Nanobody design against an ArnR1-like winged helix-turn-helix domain-containing protein from Spirosoma

Target sequence: MIITFAQYCILTATYNGATASEVQCKTTLNPLMINFYLNELLKSGFVMIVEQKNTEPLRYEVSELGLIYIEDYERANPELVIRRATYEAGKQ

Starting nanobody, numbered sequentially along the chain: EVQLQASGGGLVQPGGSLRLSCAASGIIVSAVIMVWYRQAPGKQREVVATILRDGSTHYQDSVEGRFTISRDMAKNTVYLQMNSLKPEDTAVYFCNALRVDNDMVSYWGQGTQVTVSS

Co-folded model of the target and the binder:
């Protein structure tokens, strides 16, 4: 499977965990499309929901399966400026 | 130094079987994501089978039920058992280790040719 640029942006935005609102801020993608893409990526297993307190917004994190496709996309597009965080914030 | 040695390719008739091996050194195969890719002539490289760090497996739709990825911890080796081979499975197969514990770092083995032809 080959992922799109929009899917790549969302996967990288969730690299260390993000809410839908944070994904919107990080990606500058059309806000109406953010929830649609997150749901599609959840169904495909490319993102997962991280456990949160029941009163907090859902947090999404790229799965190990999703990481394969991030790496594959970046290798196929070497001109990209990689902007994902390099630390493991959000893993507690 | 990380090294991946892929082997087991060859020429086989349709319906036949092959087992590919990817022997690893410099990493532990259960500590990384292990992936089999393939690339047919004139086509983009594609993910075929994956074994995640927790041991769970994922397959491309066209190979599910026919291919099985596994690992042997004692030999530090990952396998791809390919059954019911079809001409469309003809490709160069590559093993890949993706380390994700801090930054993503990818290591590649050399390819091994699989040819399915009568």
């Amino acid at each position: 499977m080959i992922i799109t640029f929009a899917q790549y942006c969302i996967l990288t935005a969730t690299y260390n965990g993000a809410t839908a609102s944070e994904v919107q801020c990080k990606t500058t993608l059309n806000p109406l499309m953010i929830n649609f893409y997150l749901n599609e990526l959840l169904k495909s297993g490319f993102v997962m929901i991280v456990e949160q307190k029941n009163t907090e917004p859902l947090r999404y994190e790229v799965s190990e399966l999703g990481l394969i496709y991030i790496e594959d996309y970046e290798r196929a597009n070497p001109e990209l400026v990689i902007r994902r965080a390099t630390y493991e914030a959000g893993k507690q | 130094e990380v090294q991946l040695q892929a082997s087991g390719g060859g020429l086989v008739q349709p319906g036949g079987s092959l087992r590919l091996s990817c022997a690893a050194s410099g990493i532990i195969v259960s500590a990384v994501i292990m992936v089999w890719y393939r690339q047919a002539p004139g086509k983009q490289r594609e993910v075929v089978a994956t074994i995640l760090r927790d041991g769970s497996t994922h397959y491309q739709d066209s190979v599910e039920g026919r291919f099985t990825i596994s690992r042997d911890m004692a030999k530090n080796t990952v396998y791809l058992q390919m059954n019911s081979l079809k001409p469309e499975d003809t490709a160069v197969y590559f093993c890949n280790a993706l380390r994700v514990d801090n930054d993503m770092v990818s290591y590649w083995g050399q390819g091994t040719q699989v040819t399915v032809s009568s």

Every structure and effect on binding described here comes from computation, not experiment.

The first candidate changes the starting binder, the initial running best, with I to N at position 33 and M to H at position 104. The predicted outcome for engagement of the target is a large loss. I33, in CDR1, rests against target E64 and I68, while M104, in CDR3, lies across target L67, I70, E71 and R84. The variant has no reliable pose, but polar replacements plausibly suit these partly hydrophobic patches poorly.

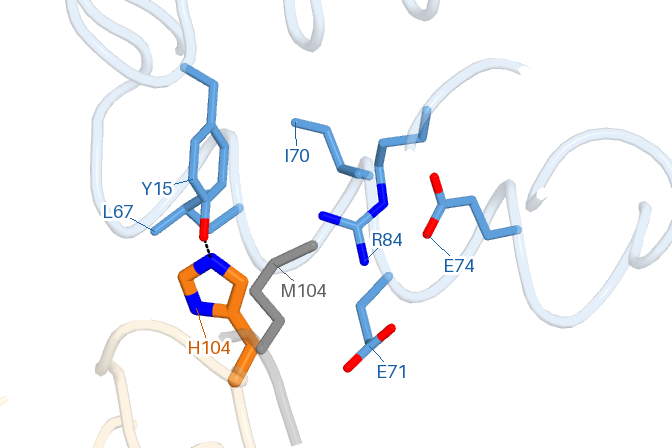
M to H at position 104 near target L67, I70, E71 and R84, with the old side chain gray, the new one orange and target residues blue. Dashes in these pictures mark polar contacts in a single prediction; some don't hold up in repeat predictions, and the text doesn't count them.

A candidate with R to K at position 53 and S to G at position 106 is expected to bind far more weakly than the running best. R53, in CDR2, holds target E64 through packing, a salt bridge and a backbone hydrogen bond, and S106, in CDR3, hydrogen-bonds to target E71. Lysine keeps the charge but lacks arginine's broad guanidinium group, and glycine has no hydroxyl. No dependable complex emerges to show which matters more.

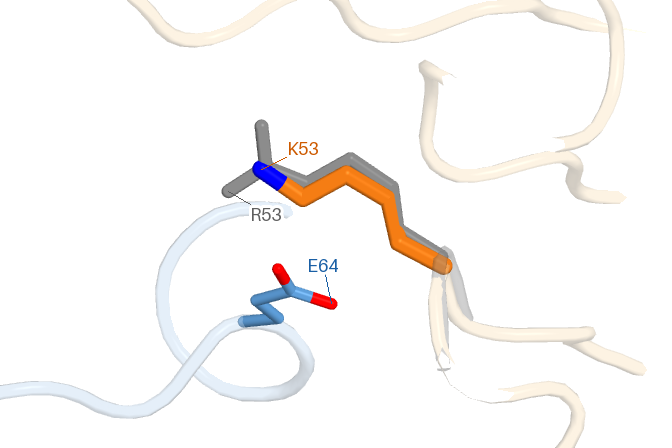
R to K at position 53 beside target E64.

With R to N at position 53 and N to T at position 102, the binder is predicted to bind much less strongly than the running best. N102, in CDR3, only grazes target Y15, Y87 and E88. The new pose is uncertain, but the likelier cost is at 53, where short, neutral asparagine cannot form a salt bridge with target E64.

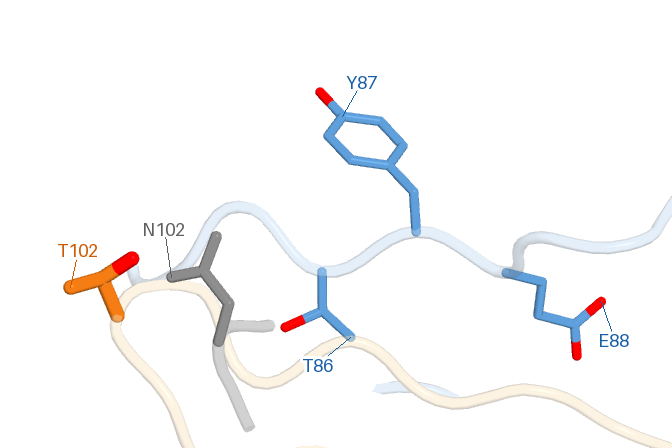
N to T at position 102 near target T86, Y87 and E88.

Applied together, I to L at position 33 and D to S at position 103 are predicted to benefit binding. L33 touches target E64 and I68 just as isoleucine does. D103 brushes target Y15, while S103 has no lasting contact. Elsewhere, the binder's framework Y37 gains packing against target D72 and a hydrogen bond to target R75. The binder also gives up the salt bridge from R45 to target D72, and the packing of L98 on target L67 and S106 on target E71. This suggests a small resettling of the interface, which cannot be credited to either swap alone. Both carry forward in the new running best.

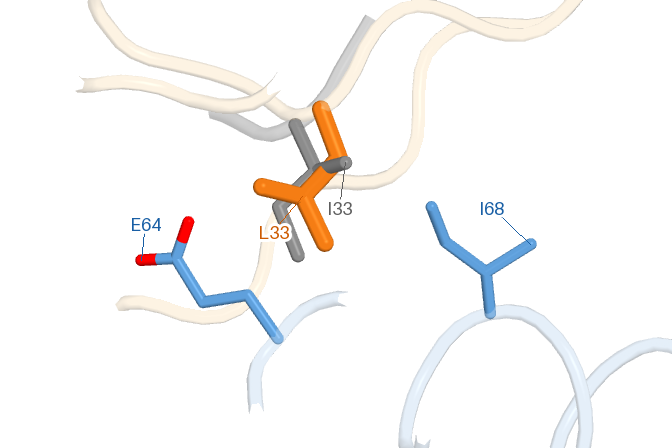
I to L at position 33 beside target E64 and I68.

The complex formed with L to I at position 98 and S to K at position 106 is modelled as far less tight than that of the running best. L98, in CDR3, sits against target I68 and E71, and S106 now touches E71 only lightly. Lysine could in principle pair with that glutamate, yet the variant cannot be placed reliably. Its length, or isoleucine's branching near the backbone, may fit poorly.

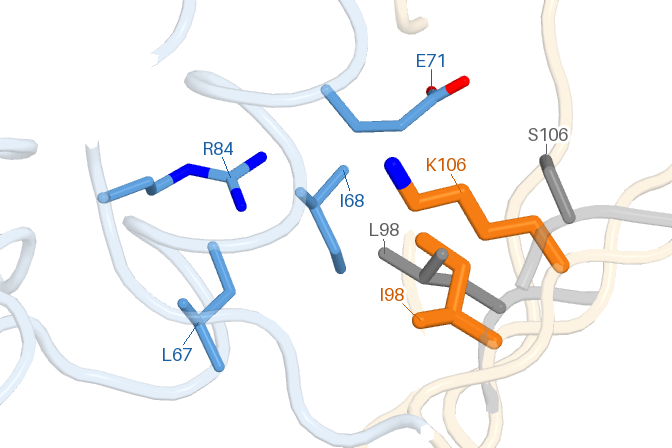
L to I at position 98 and S to K at position 106 near target L67, I68, E71 and R84.

Carrying L to F at position 33 and R to A at position 53, the binder is expected to form a much weaker interaction than the running best. Both original residues meet target E64, and L33 also meets target I68. Alanine removes the positive charge while phenylalanine adds a rigid ring nearby. Either could be responsible, and the pose is too uncertain to tell.

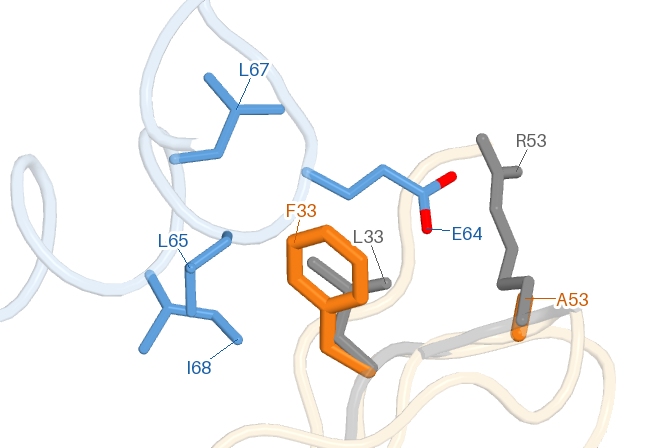
L to F at position 33 and R to A at position 53 near target E64 and I68, with the variant laid onto the earlier design's pose.

For L to F at position 52 with R to K at position 53, the computed outcome is a large loss of binding. In CDR2, F52 keeps leucine's contact with target E64 and also reaches target L65. K53 retains the salt bridge to E64 but loses arginine's packing and backbone hydrogen bond. Charge alone therefore seems insufficient here, although the ring at 52 may share the blame.

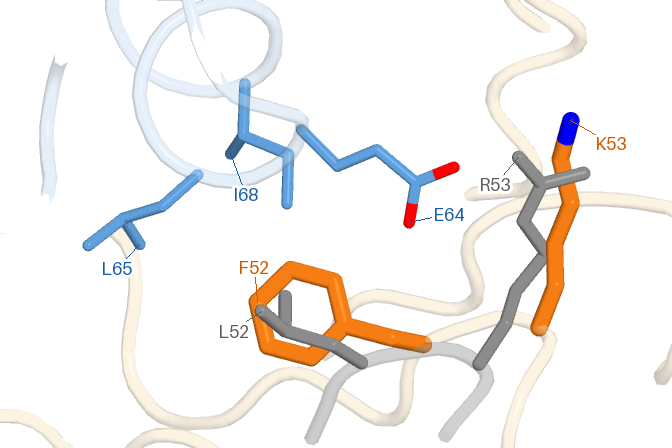
L to F at position 52 and R to K at position 53 near target E64, L65 and I68.

The candidate with L to I at position 33 and S to A at position 103 is predicted to bind more weakly than the running best. I33 has the same target partners as leucine, E64 and I68, and neither residue at 103 makes steady contact. The binder's S106 even regains its packing against target E71, so the contacts do not explain the drop. It fits a preference for leucine at 33 without isolating one.

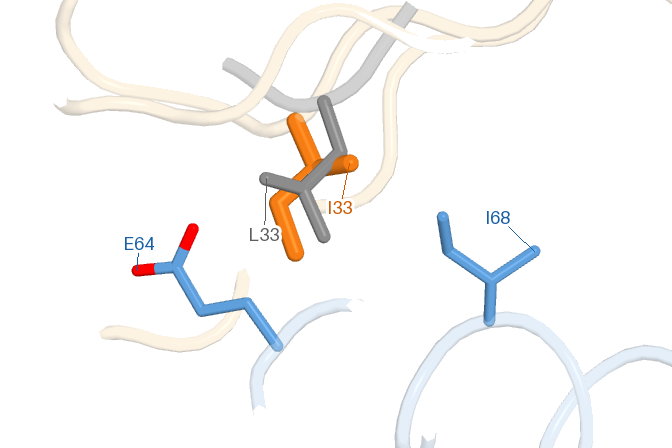
L to I at position 33 beside target E64 and I68.

With V to Y at position 100 and N to L at position 102, the candidate is predicted to bind far less strongly than the running best. V100, in CDR3, lies against target L67. Y100 keeps that contact and adds packing and a hydrogen bond with target E64, plus a backbone hydrogen bond with target Y15. L102 loses asparagine's faint touch on target E88, while the binder's M104 gains contact with target R84. These contacts do not account for the loss: a busier interface is not necessarily a better one.

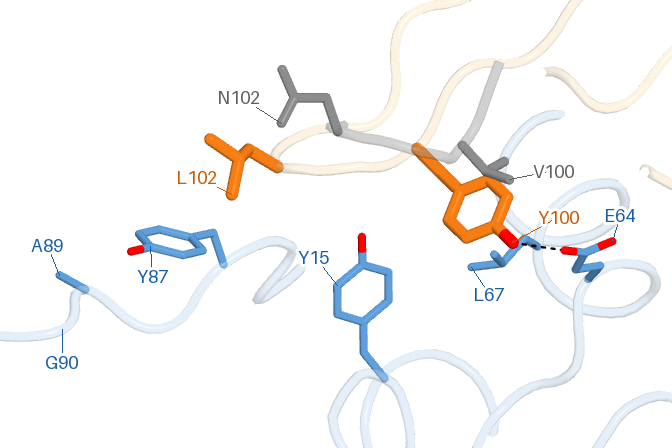
V to Y at position 100 and N to L at position 102 near target Y15, E64, L67 and Y87.

The pair R to S at position 53 and L to G at position 98 is predicted to be highly detrimental to binding, and yields no trustworthy pose. Serine cannot replace arginine's salt bridge with target E64, and glycine leaves no side chain to cover target I68 and E71. The binder probably loses its hold at both places.

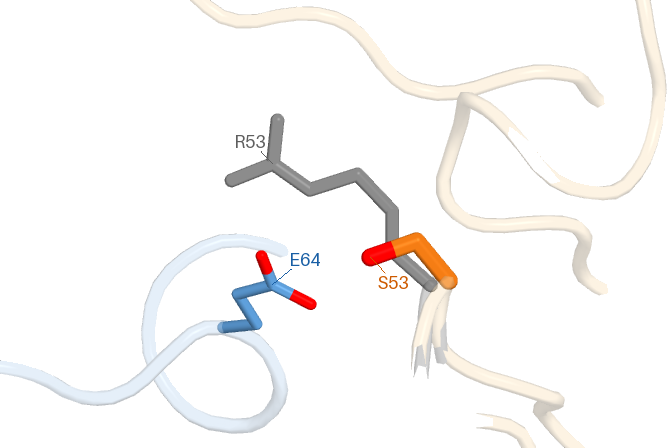
R to S at position 53 beside target E64, with the variant laid onto the earlier design's pose.

With L to V at position 52 and M to L at position 104, the modelled complex is tighter than that of the running best. The smaller V52 preserves the contact with target E64. M104 at this stage touches only target L67 and E71, whereas L104 also reaches target I70 and R84. Leucine, branched and less flexible, may seat better among these hydrophobic side chains and the carbon stems of the charged ones, though valine may contribute too. Both swaps join the running best.

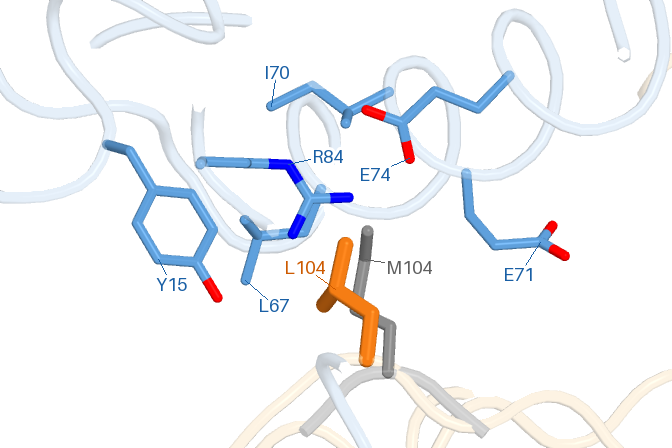
M to L at position 104 near target L67, I70, E71 and R84.

Carrying R to D at position 53 and S to L at position 106, the binder is expected to interact far more weakly than the running best. Aspartate would put a negative charge beside target E64, and leucine cannot make the hydrogen bond that S106 offers target E71. With no credible pose, the inference is that both swaps mismatch the target's acidic side chains.

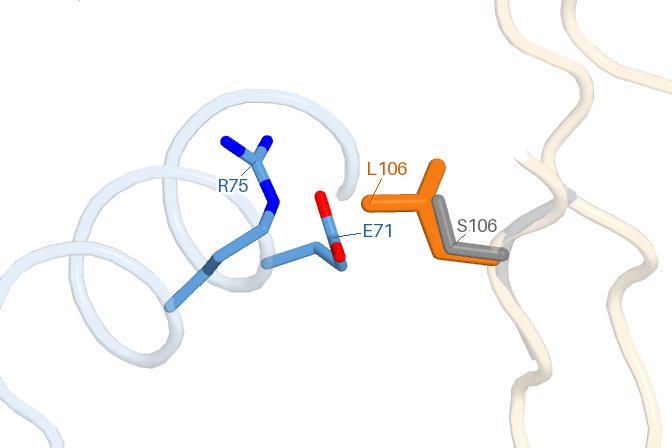
S to L at position 106 near target E71 and R75, with the variant laid onto the earlier design's pose.

The predicted outcome of L to N at position 98 with L to I at position 104 is a large loss of binding. The two leucines cover neighboring parts of one target helix, L98 at I68 and E71 and L104 at L67, I70 and E71. Asparagine makes one site polar and isoleucine reshapes the other. That may spoil the fit, although the variant's placement is unresolved.

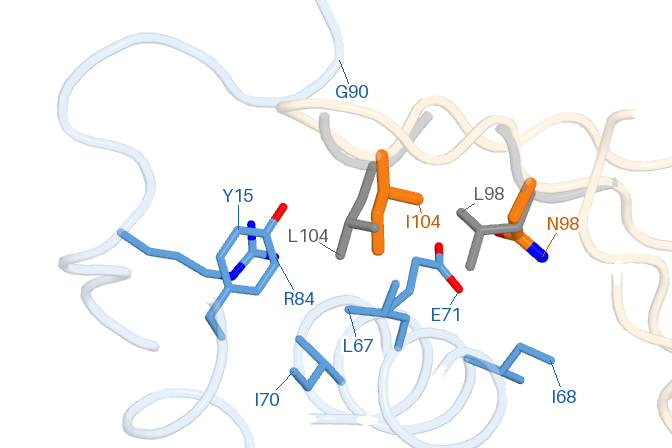
L to N at position 98 and L to I at position 104 near target L67, I68, I70 and E71, with the variant laid onto the earlier design's pose.

A candidate with L to Y at position 33 and V to I at position 105 is expected to show much weaker binding than the running best. V105, in CDR3, has no stable contact with the target, so suspicion falls on tyrosine, which may be too bulky for leucine's place against target E64 and I68. There is no reliable pose to confirm this.

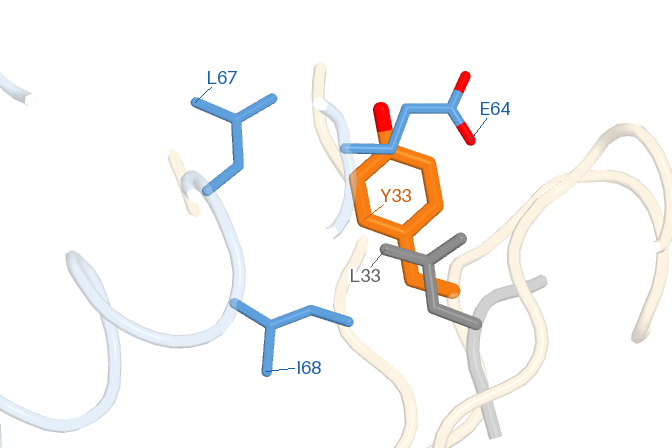
L to Y at position 33 near target E64, L67 and I68.

Given L to I at position 33 and R to N at position 53, the binder is computed to bind far less strongly than the running best. The starting binder and the candidate pairing I33 with A103 both dock with isoleucine against target E64 and I68, but this one finds no convincing position. That points to the missing arginine, and its hold on target E64, as the larger cost.

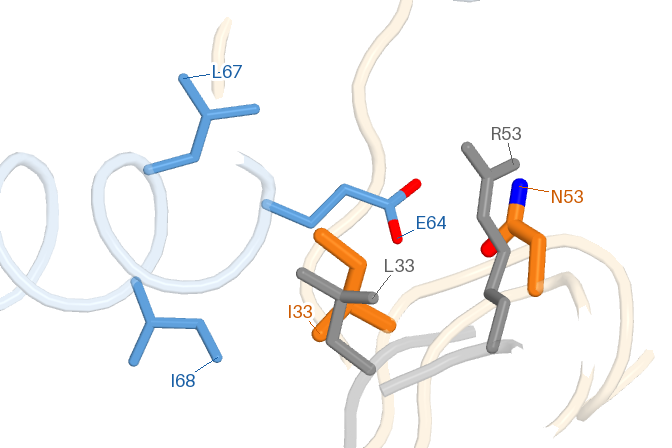
L to I at position 33 and R to N at position 53 near target E64, L67 and I68.

Applied to this binder, T to I at position 50 and V to L at position 105 are predicted to be detrimental to binding. In CDR2, I50 rests on target I68 just as threonine does, and position 105 stays free of steady contact. The binder's Y37, however, loses its packing against target D72. The larger side chain at 50 may nudge the framework away without gaining a new partner.

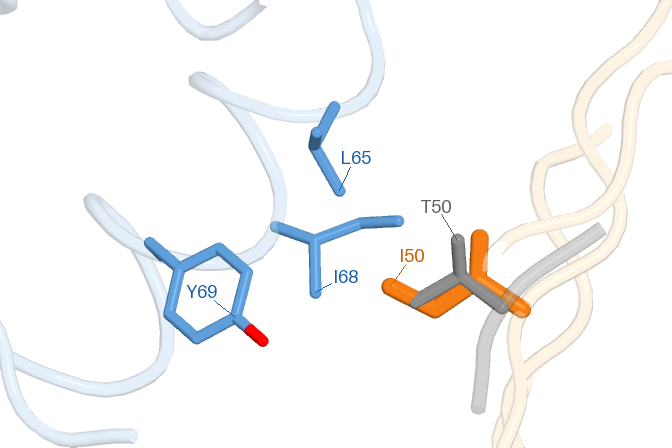
T to I at position 50 near target L65, I68 and Y69.

With V to K at position 100 and S to H at position 106, the complex is expected to be much less tight than that of the running best. Lysine brings a charge to valine's hydrophobic contact with target L67, and histidine puts a ring where a small hydroxyl bonds to target E71. The pose is unreliable, but both positions may prefer compact side chains.

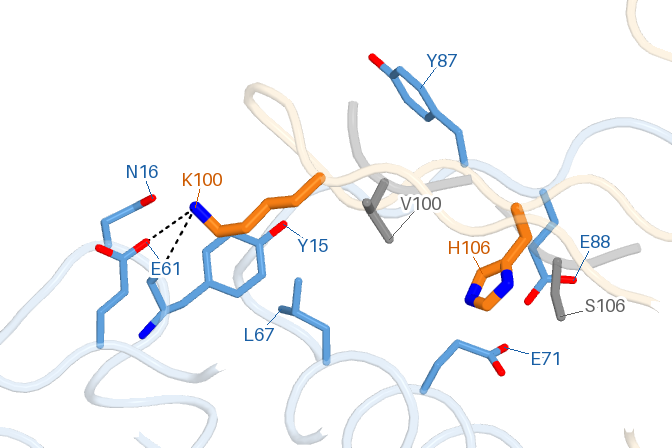
V to K at position 100 and S to H at position 106 near target Y15, L67 and E71.

Carrying V to W at position 35 and L to I at position 104, the binder makes a far weaker predicted interaction than the running best. V35 is among the small residues around target I68, where tryptophan probably lacks room. Isoleucine may also fail to reproduce leucine's reach across target L67, I70, E71 and R84. No dependable structure separates the two effects.

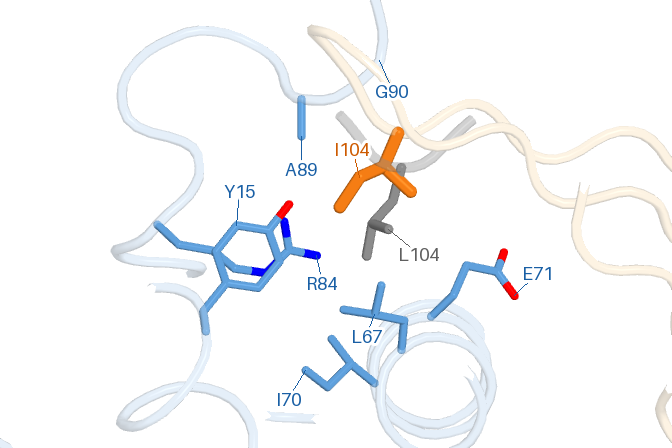
L to I at position 104 near target L67, I70, E71 and R84, with the variant laid onto the earlier design's pose.

For L to M at position 33 with V to I at position 52, the computed outcome is a large loss of binding, without a trustworthy pose. Both original residues lean on target E64, and L33 also on target I68. The replacements remain hydrophobic, so the contacts offer no clear explanation, though precise shape may matter here.

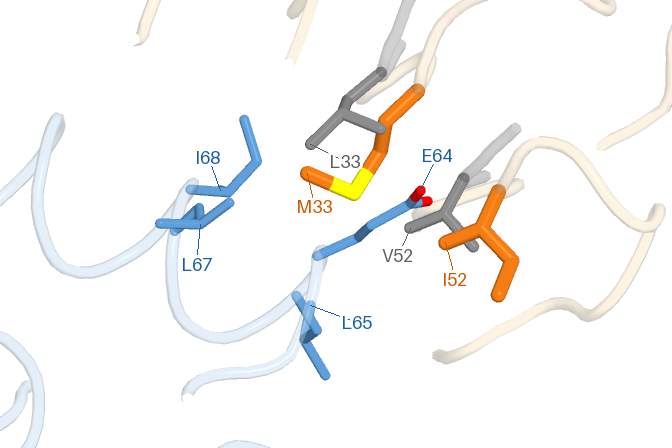
L to M at position 33 and V to I at position 52 near target E64, L65 and I68.

The best design overall carries I to L at position 33, L to V at position 52, D to S at position 103 and M to L at position 104. Its interface is confidently modelled, and it is predicted to bind far better than the starting nanobody.

Final sequence: EVQLQASGGGLVQPGGSLRLSCAASGIIVSAVLMVWYRQAPGKQREVVATIVRDGSTHYQDSVEGRFTISRDMAKNTVYLQMNSLKPEDTAVYFCNALRVDNSLVSYWGQGTQVTVSS

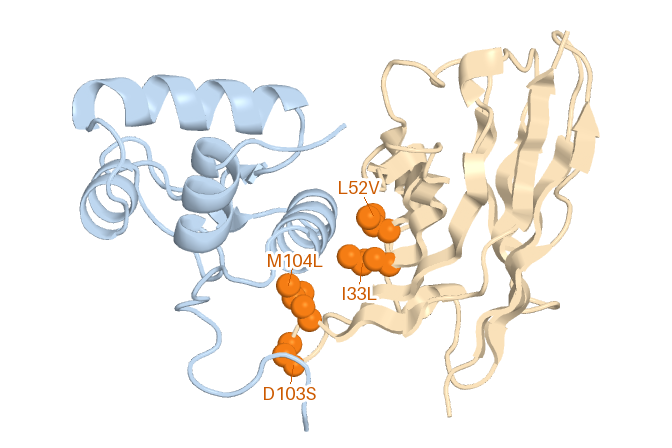
The whole final complex, with the target pale blue, the binder pale orange and the side chains that differ from the start as orange spheres.

The predictions favor a binder that covers the target's helical face from E64 to R75 with modest aliphatic side chains and a few well-placed polar groups. The binder's L33, V35, T50 and L98 surround target I68, V52 meets target E64, V100 covers target L67, and L104 spans target L67, I70, E71 and R84. Among the polar contacts, the predictions favor arginine at 53 for target E64 and a small serine at 106 for target E71. The binder's Y37 engages target D72 and R75, while Q44, V47, H58 and W108 meet target I2, Y69, L65 and R75 respectively, though none of these positions is varied.

Since swaps always come in pairs, the cautions are inferences. The best supported is to keep R53, as every candidate replacing it, even with lysine, has much weaker predicted binding. The predictions also disfavor aromatic rings at 33, 35, 52 and 100, polar residues at 33, 98 and 104, and any tested replacement of S106. Even isoleucine appears only in poorer candidates when it replaces the leucine at 33, 98 or 104, which suggests that this target wants the right side-chain shape as well as hydrophobicity.